The starting design was a 73-residue minibinder that laid two helices against a largely helical surface of adenylosuccinate lyase from Sphingobacterium.

Target sequence: MDNQRFQTISEALYQYGASDLNKDILKHISIDELICVSTSTENQRAAFRAAWALEHILLSSVDLLHRYQKQIATLYITTTNWSVLRSISKLLLELHKASKKGLDLPDEDNEEKLLEKTFQLLADTNCPIAVRCNAYDILLAFVVKHPWLAHELRIQIQFDLEKKNTPALSSRGLRILKKLKD

Starting binder sequence: MSPKDRRRLIRLLRFYEFRARYIEREIREAERELRRSGRSDRRKIRRELRLLRKLLEIYEKAIKEAMKELKKD

A model of the two together, with the target as the first chain:
């Protein structure tokens, strides 16, 4: 993407409020362009706004979300922006929910990198509560395939609840701990 | 650093040391399974080992970072 197009998209995104984050954006800015802006390390505000738009657009259309699942998984694996991770981790959970009935999953290489990334986030003391809670659910989604994850997830949640017990962390963490009991 | 911060770092260190020991046991079990496996199972076990080894690296990094912070005292 050339720098002028990037700047044009960024300025448009800065004007959007929550009620503007819908498919009408696609009349002016493509999903590929939103993904590209979401990867920006130099302009973290633009990256946040692009990922926030992606979240609303793709949660509203499972077909679009499936079409872009590889790029969404890659964005989750590679981004270091906490605001982008918050939006993209929600999209990953929606993809997993849709795939329970035999829909396409990330390939084996992306699965491995996705799990590695998720453990890195949980080990990061700066990981925000919203991202941490989504990370718990991502690990939970793979417990059947990797049974040892149940042990690791349980002790991670228990440790986090002992350090800082907020309503959001308690609600998600206790629900998952209940599911991990056979 | 404060005594409170020092205690927090020691708890974090112990937490990741405990998890590292558990993952090391899982790695040894997977390595045993690899030696016993038929050809169709080996690729799956090798992928599992790769994931477990990456997780161990993450825990070892967390241990190293906690020890580095403790040494600043």
């Amino acid at each position: 993407m050339d720098n002028q197009r990037f700047q044009t998209i960024s300025e448009a995104l800065y004007q959007y409020g929550a009620s503007d984050l819908n498919k009408d954006i696609l009349k002016h800015i493509s999903i590929d362009e939103l993904i590209c802006v979401s990867t920006s390390t130099e302009n973290q505000r633009a990256a946040f706004r692009a990922a926030w738009a992606l979240e609303h657009i793709l949660l509203s259309s499972v077909d679009l979300l499936h079409r872009y699942q590889k790029q969404i998984a890659t964005l989750y694996i590679t981004t270091t922006n906490w605001s982008v991770l918050r939006s993209i981790s929600k999209l990953l959970l929606e993809l997993h929910k849709a795939s329970k009935k035999g829909l396409d999953l990330p390939d084996e290489d992306n699965e491995e990198k996705l799990l590695e990334k998720t453990f890195q986030l949980l080990a990061d003391t700066n990981c925000p509560i919203a991202v941490r809670c989504n990370a718990y659910d991502i690990l939970l989604a793979f417990v059947v395939k990797h049974p040892w994850l149940a042990h690791e997830l349980r002790i991670q949640i228990q440790f986090d609840l002992e350090k800082k017990n907020t309503p959001a962390l308690s609600s998600r963490g206790l629900r998952i701990l209940k599911k991990l009991k056979d | 650093m404060s005594p409170k911060d020092r205690r927090r770092l020691i708890r974090l260190l112990r937490f990741y040391e405990f998890r590292a020991r558990y993952i090391e046991r899982e790695i040894r079990e997977a390595e045993r399974e690899l030696r016993r496996s038929g050809r169709s199972d080996r690729r799956k076990i090798r992928r599992e080992l790769r994931l477990l080894r990456k997780l161990l690296e993450i825990y070892e990094k967390a241990i190293k970072e906690a020890m580095k912070e403790l040494k600043k005292d």

The first helix lay along target residues W148, E152, I155 and F159. The second covered the target's L115, F119 and W148 and paired basic side chains with its E108, E112 and E116. Throughout, residues numbered above 100 belong to the target and the rest to the binder. All structures and binding effects were computed, and no binder was made or tested. Each variant was built from, and compared with, the best design so far, called the incumbent.

The first variant combined Y to K at position 16, I to K at 23, L to Y at 51 and L to M at 55. Y16 had touched A123, while I23, L51 and L55 surrounded W148, also reaching E152, L115 and F119, respectively. The prediction was that binding weakened greatly. No reliable placement on the target emerged, and no single mutation could be blamed.

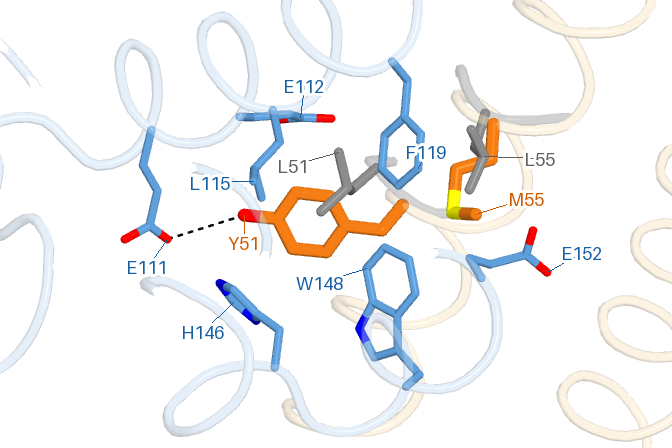
L to Y at position 51 and L to M at 55 near target L115, F119 and W148, with old side chains gray, new ones orange and target residues blue. Throughout, dashed lines are the polar contacts of just the one model drawn; the discussion ignores those that don't recur across predictions.

Following mutation of S to T at position 2, a loop residue without lasting target contact, predicted binding was essentially unaltered. Threonine also stayed clear of the target, which probably made the exchange immaterial.

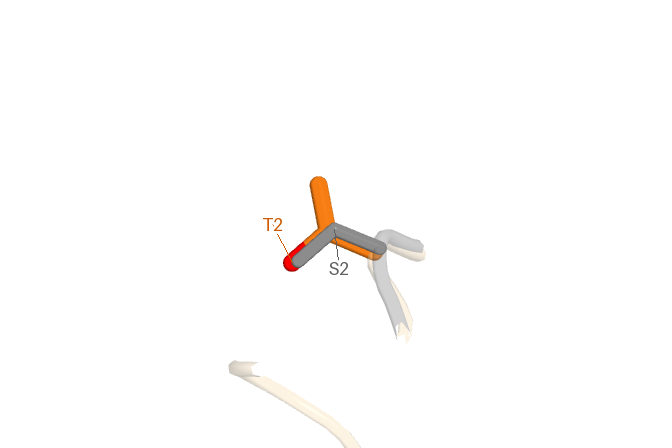
S to T at position 2, with no target residue near enough to draw.

L to Q at position 55 replaced the second-helix leucine resting on F119 and W148. In silico, this was a severe downgrade. The binder had no dependable docked position, plausibly because a polar amide between two aromatic side chains would give up water without finding adequate hydrogen-bond partners.

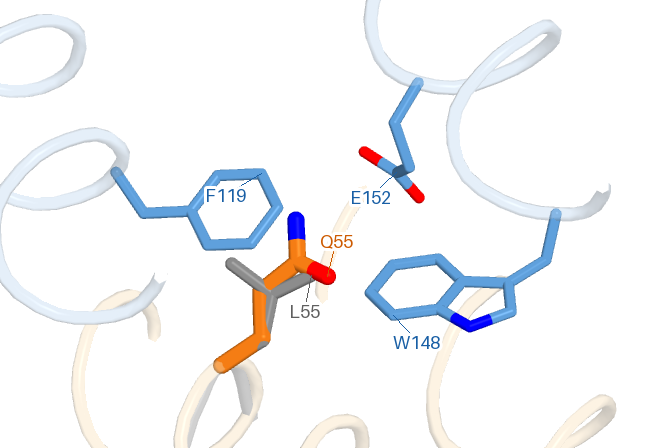
L to Q at position 55 beside target F119, W148 and E152.

Another variant joined R to H at position 19, Y to L at 22, R to F at 47 and L to I at 51. R19 had engaged E152, I155 and Q156; Y22 had touched H151 and E152; R47 had paired with E108; and L51 had met L115 and W148. The modelled mutant looked like a step backward. F47 and I51 spread over more target residues, but L22 only grazed I155, and both arginine salt bridges disappeared. The wider packing apparently did not cover the losses.

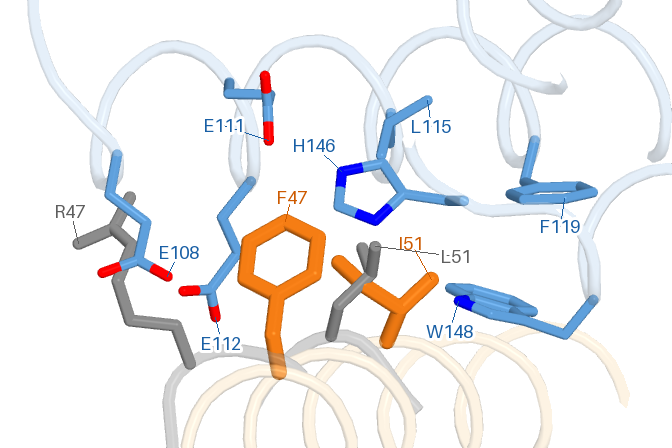
R to F at position 47 and L to I at 51 near target E108, E112, L115 and W148.

R to H at position 19 was then made alone, replacing the first-helix arginine that formed a salt bridge with E152, hydrogen-bonded to Q156 and lay against I155. This variant was predicted to lose much affinity. Histidine kept a hydrogen bond to E152 and touched I155, but probably lacked the charge for the salt bridge and the reach for Q156. The preceding variant's other mutations may together have softened this loss.

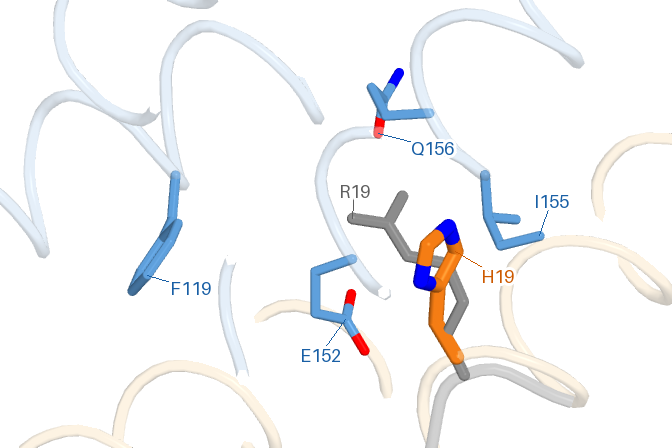
R to H at position 19 beside target E152, I155 and Q156.

Y to Q at position 16, Y to I at 22, R to L at 47 and I to V at 58 altered contacts with A123, with H151 and E152, with E108, and with F119 and Q120, respectively. The combination was expected to weaken the complex substantially. V58 kept its partners and L47 met E112 and H146, but Q16 and I22 disengaged, and binder E48 lost its hydrogen bonds to H146 and W148. The damage may have been cumulative.

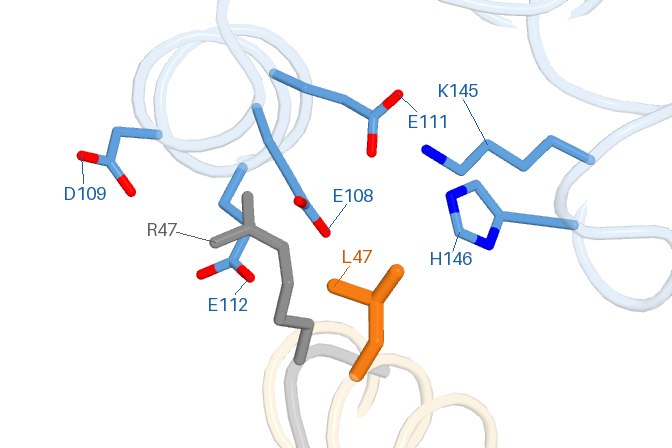
R to L at position 47 near target E108, E112 and H146.

Y to Q at position 59 replaced a second-helix tyrosine hydrogen-bonded to E152. The calculation suggested far weaker binding. Glutamine made no persistent contact, and Y16 came away from A123, so the large ring may have helped to seat this part of the binder.

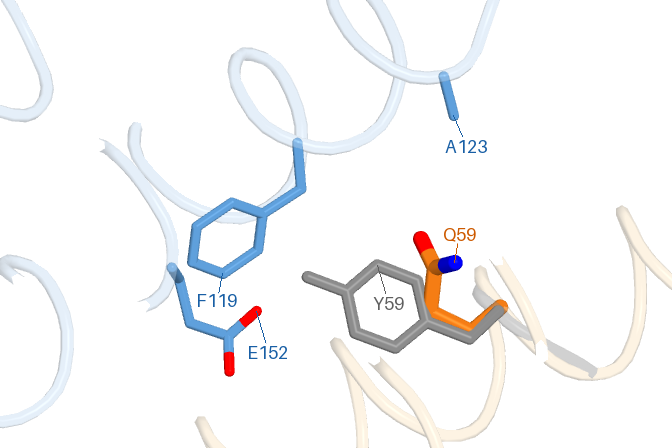
Y to Q at position 59 near target F119, A123 and E152.

F to H at position 15 changed a first-helix ring lying against I155, Q156 and F159. Following this mutation, predicted binding was enhanced, and the variant became the incumbent. Histidine retained I155 and F159 but gained no partner. A smaller, more polar ring might suit the edge of the interface, although the contacts did not explain the gain.

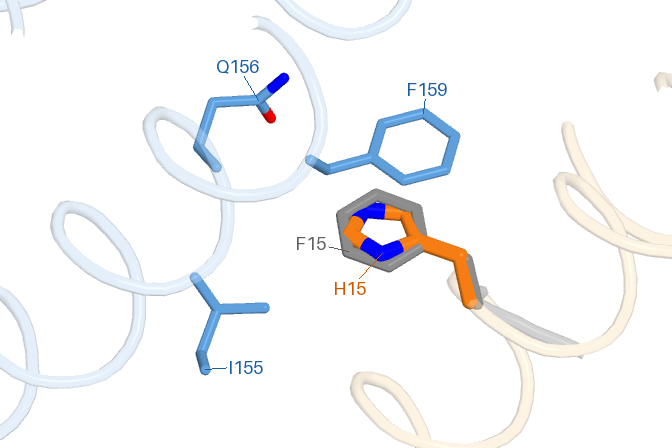
F to H at position 15 beside target I155, Q156 and F159.

The next variant carried H to N at position 15, R to Y at 43, L to A at 51 and L to I at 55. H15 had touched I155 and F159, R43 had formed a salt bridge with E108, and the leucines had covered L115, F119 and W148. Computationally, it proved a major downgrade. Y43 hydrogen-bonded to E108 and I55 reached all three of the leucines' partners, but N15 kept only F159, and A51 merely brushed L115. Reduced hydrophobic coverage was a plausible cause, though no mutation was isolated.

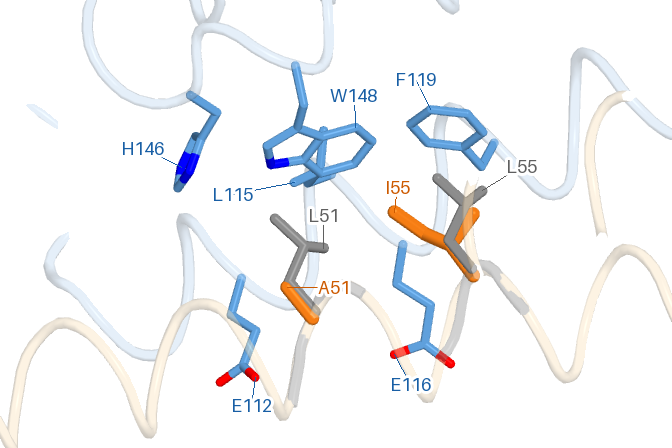
L to I at position 55 and L to A at 51 near target L115, F119 and W148.

E to I at position 48 replaced the second-helix glutamate that lay against H146 and W148 and hydrogen-bonded to both. The mutant looked like a long step backward in the model, with no trustworthy bound arrangement. Isoleucine cannot accept side-chain hydrogen bonds, which suggested that these polar links helped to fix the binder in place.

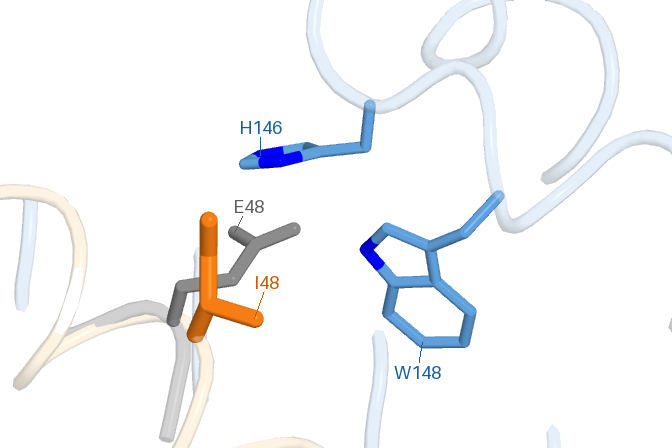
E to I at position 48 beside target H146 and W148.

R to I at position 43 exchanged the arginine paired with E108 for a hydrophobic residue. The variant was predicted to keep roughly the incumbent's affinity and was not adopted. I43 had no stable target contact; the lost salt bridge was probably dispensable because R47 also served E108.

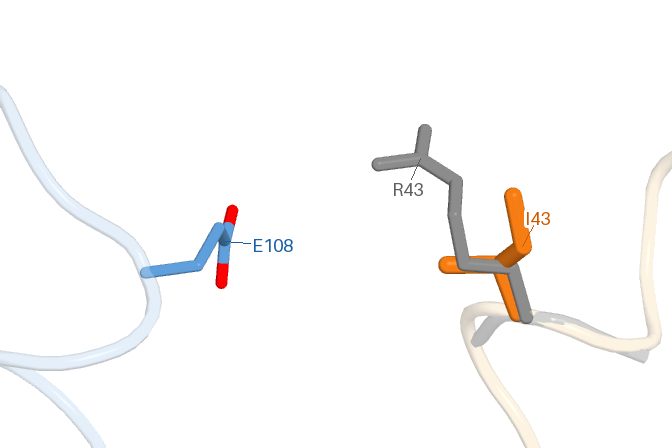
R to I at position 43 near target E108.

F to I at position 18 removed a first-helix ring resting on I155. The complex was expected to remain about as strong, and the incumbent stood. Isoleucine scarcely reached I155, implying that this contact contributed little.

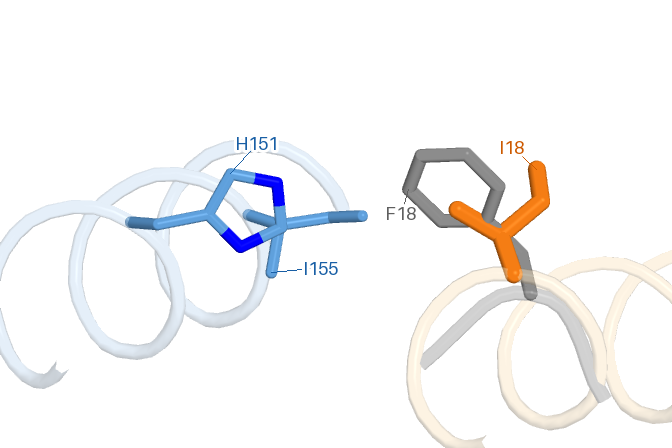
F to I at position 18 near target H151 and I155.

R to F at position 47, now made alone, replaced the other arginine paired with E108. The best estimate was that binding stayed about the same, and the mutation was not kept. The ring lay against E108, E111, E112 and H146, so added packing may have offset the lost charge pair.

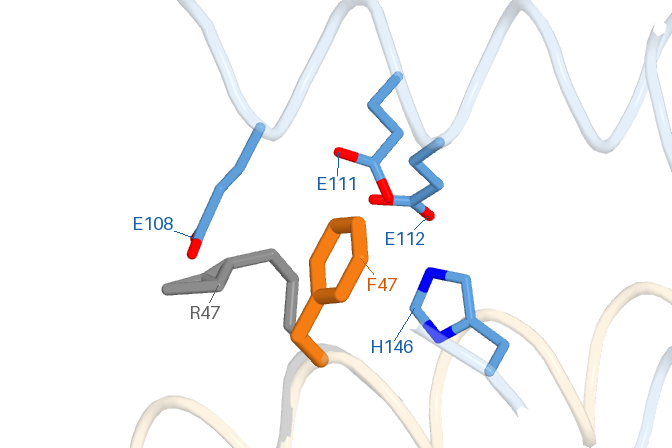
R to F at position 47 beside target E108, E111, E112 and H146.

R to S at position 11, R to K at 47, L to F at 55 and Y to H at 59 were introduced together. In the incumbent, R11 touched F159, R47 paired with E108, L55 met F119 and W148, and Y59 both touched and hydrogen-bonded to E152. Following these mutations, computed binding was reduced. K47 kept the salt bridge, H59 kept the hydrogen bond, and F55 added L115 and L149. However, S11 left the target, and packing on E152 from positions 22 and 59 vanished, either of which may have contributed.

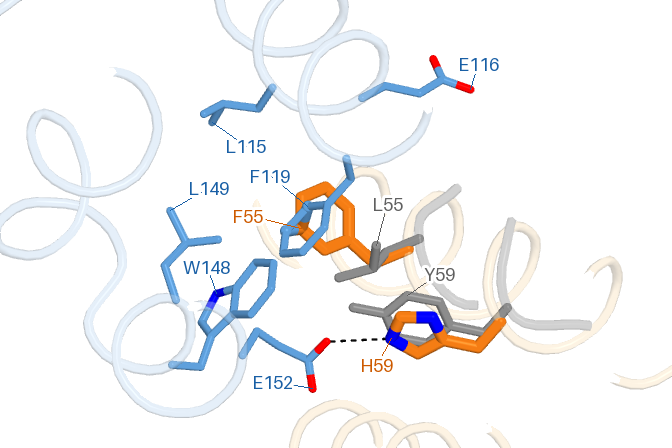
L to F at position 55 and Y to H at 59 near target L115, F119, W148 and E152.

A further variant combined I to A at position 23, E to D at 48, L to V at 55 and Y to W at 59. I23 had touched W148 and E152, E48 had hydrogen-bonded to H146 and W148, L55 had met F119 and W148, and Y59 had bonded to E152. In silico, this was an upgrade, and all four mutations entered the incumbent. D48 preserved both hydrogen bonds, V55 kept F119, and A23 hardly touched E152. W59 gave up the E152 bond and rested on A123, while L12 gained T125 and Y22 gained I155. Three smaller side chains and a larger ring may have let the helices settle differently, but no mutation could be credited alone.

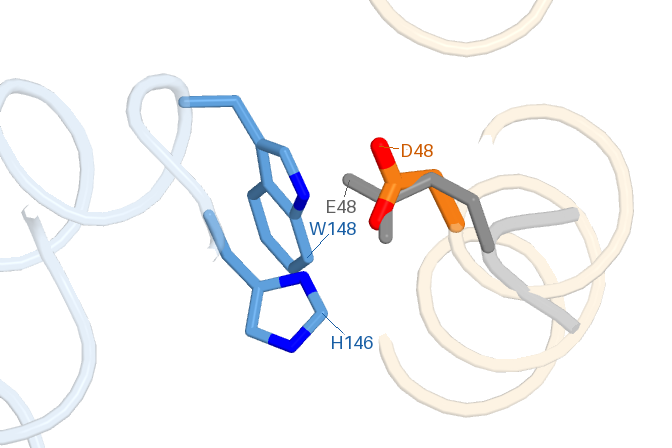
E to D at position 48 beside target H146 and W148.

This last variant was the best overall, predicted to bind far better than the starting design through a confidently modelled interface. It carried H15, A23, D48, V55 and W59.

Final binder sequence: MSPKDRRRLIRLLRHYEFRARYAEREIREAERELRRSGRSDRRKIRRDLRLLRKVLEIWEKAIKEAMKELKKD

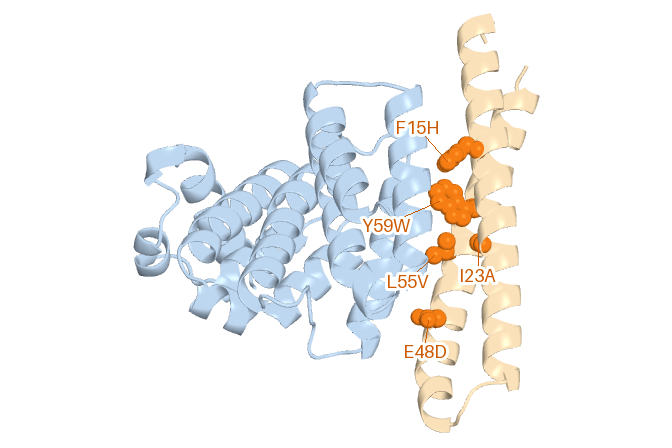
The final complex, with the target pale blue, the binder pale orange and side chains differing from the start as orange spheres.

Taken together, the predictions favored an interface carried by binder positions 19, 48, 55 and 59. They favored arginine at 19 for target E152 and Q156, a carboxylate at 48 for H146 and W148, an aliphatic side chain at 55 against F119, and a large aromatic ring at 59, which did not need to hydrogen-bond to E152. Histidine was preferred to phenylalanine at 15, beside F159. Leucine at 51 and tyrosines at 16 and 22 persisted, though they were changed only in combinations. Positions 2, 18, 43 and 47 each tolerated the single substitution tried. The predictions argued against histidine at 19, isoleucine at 48 and glutamine at 55 or 59, and against assuming that more contacts meant a better design.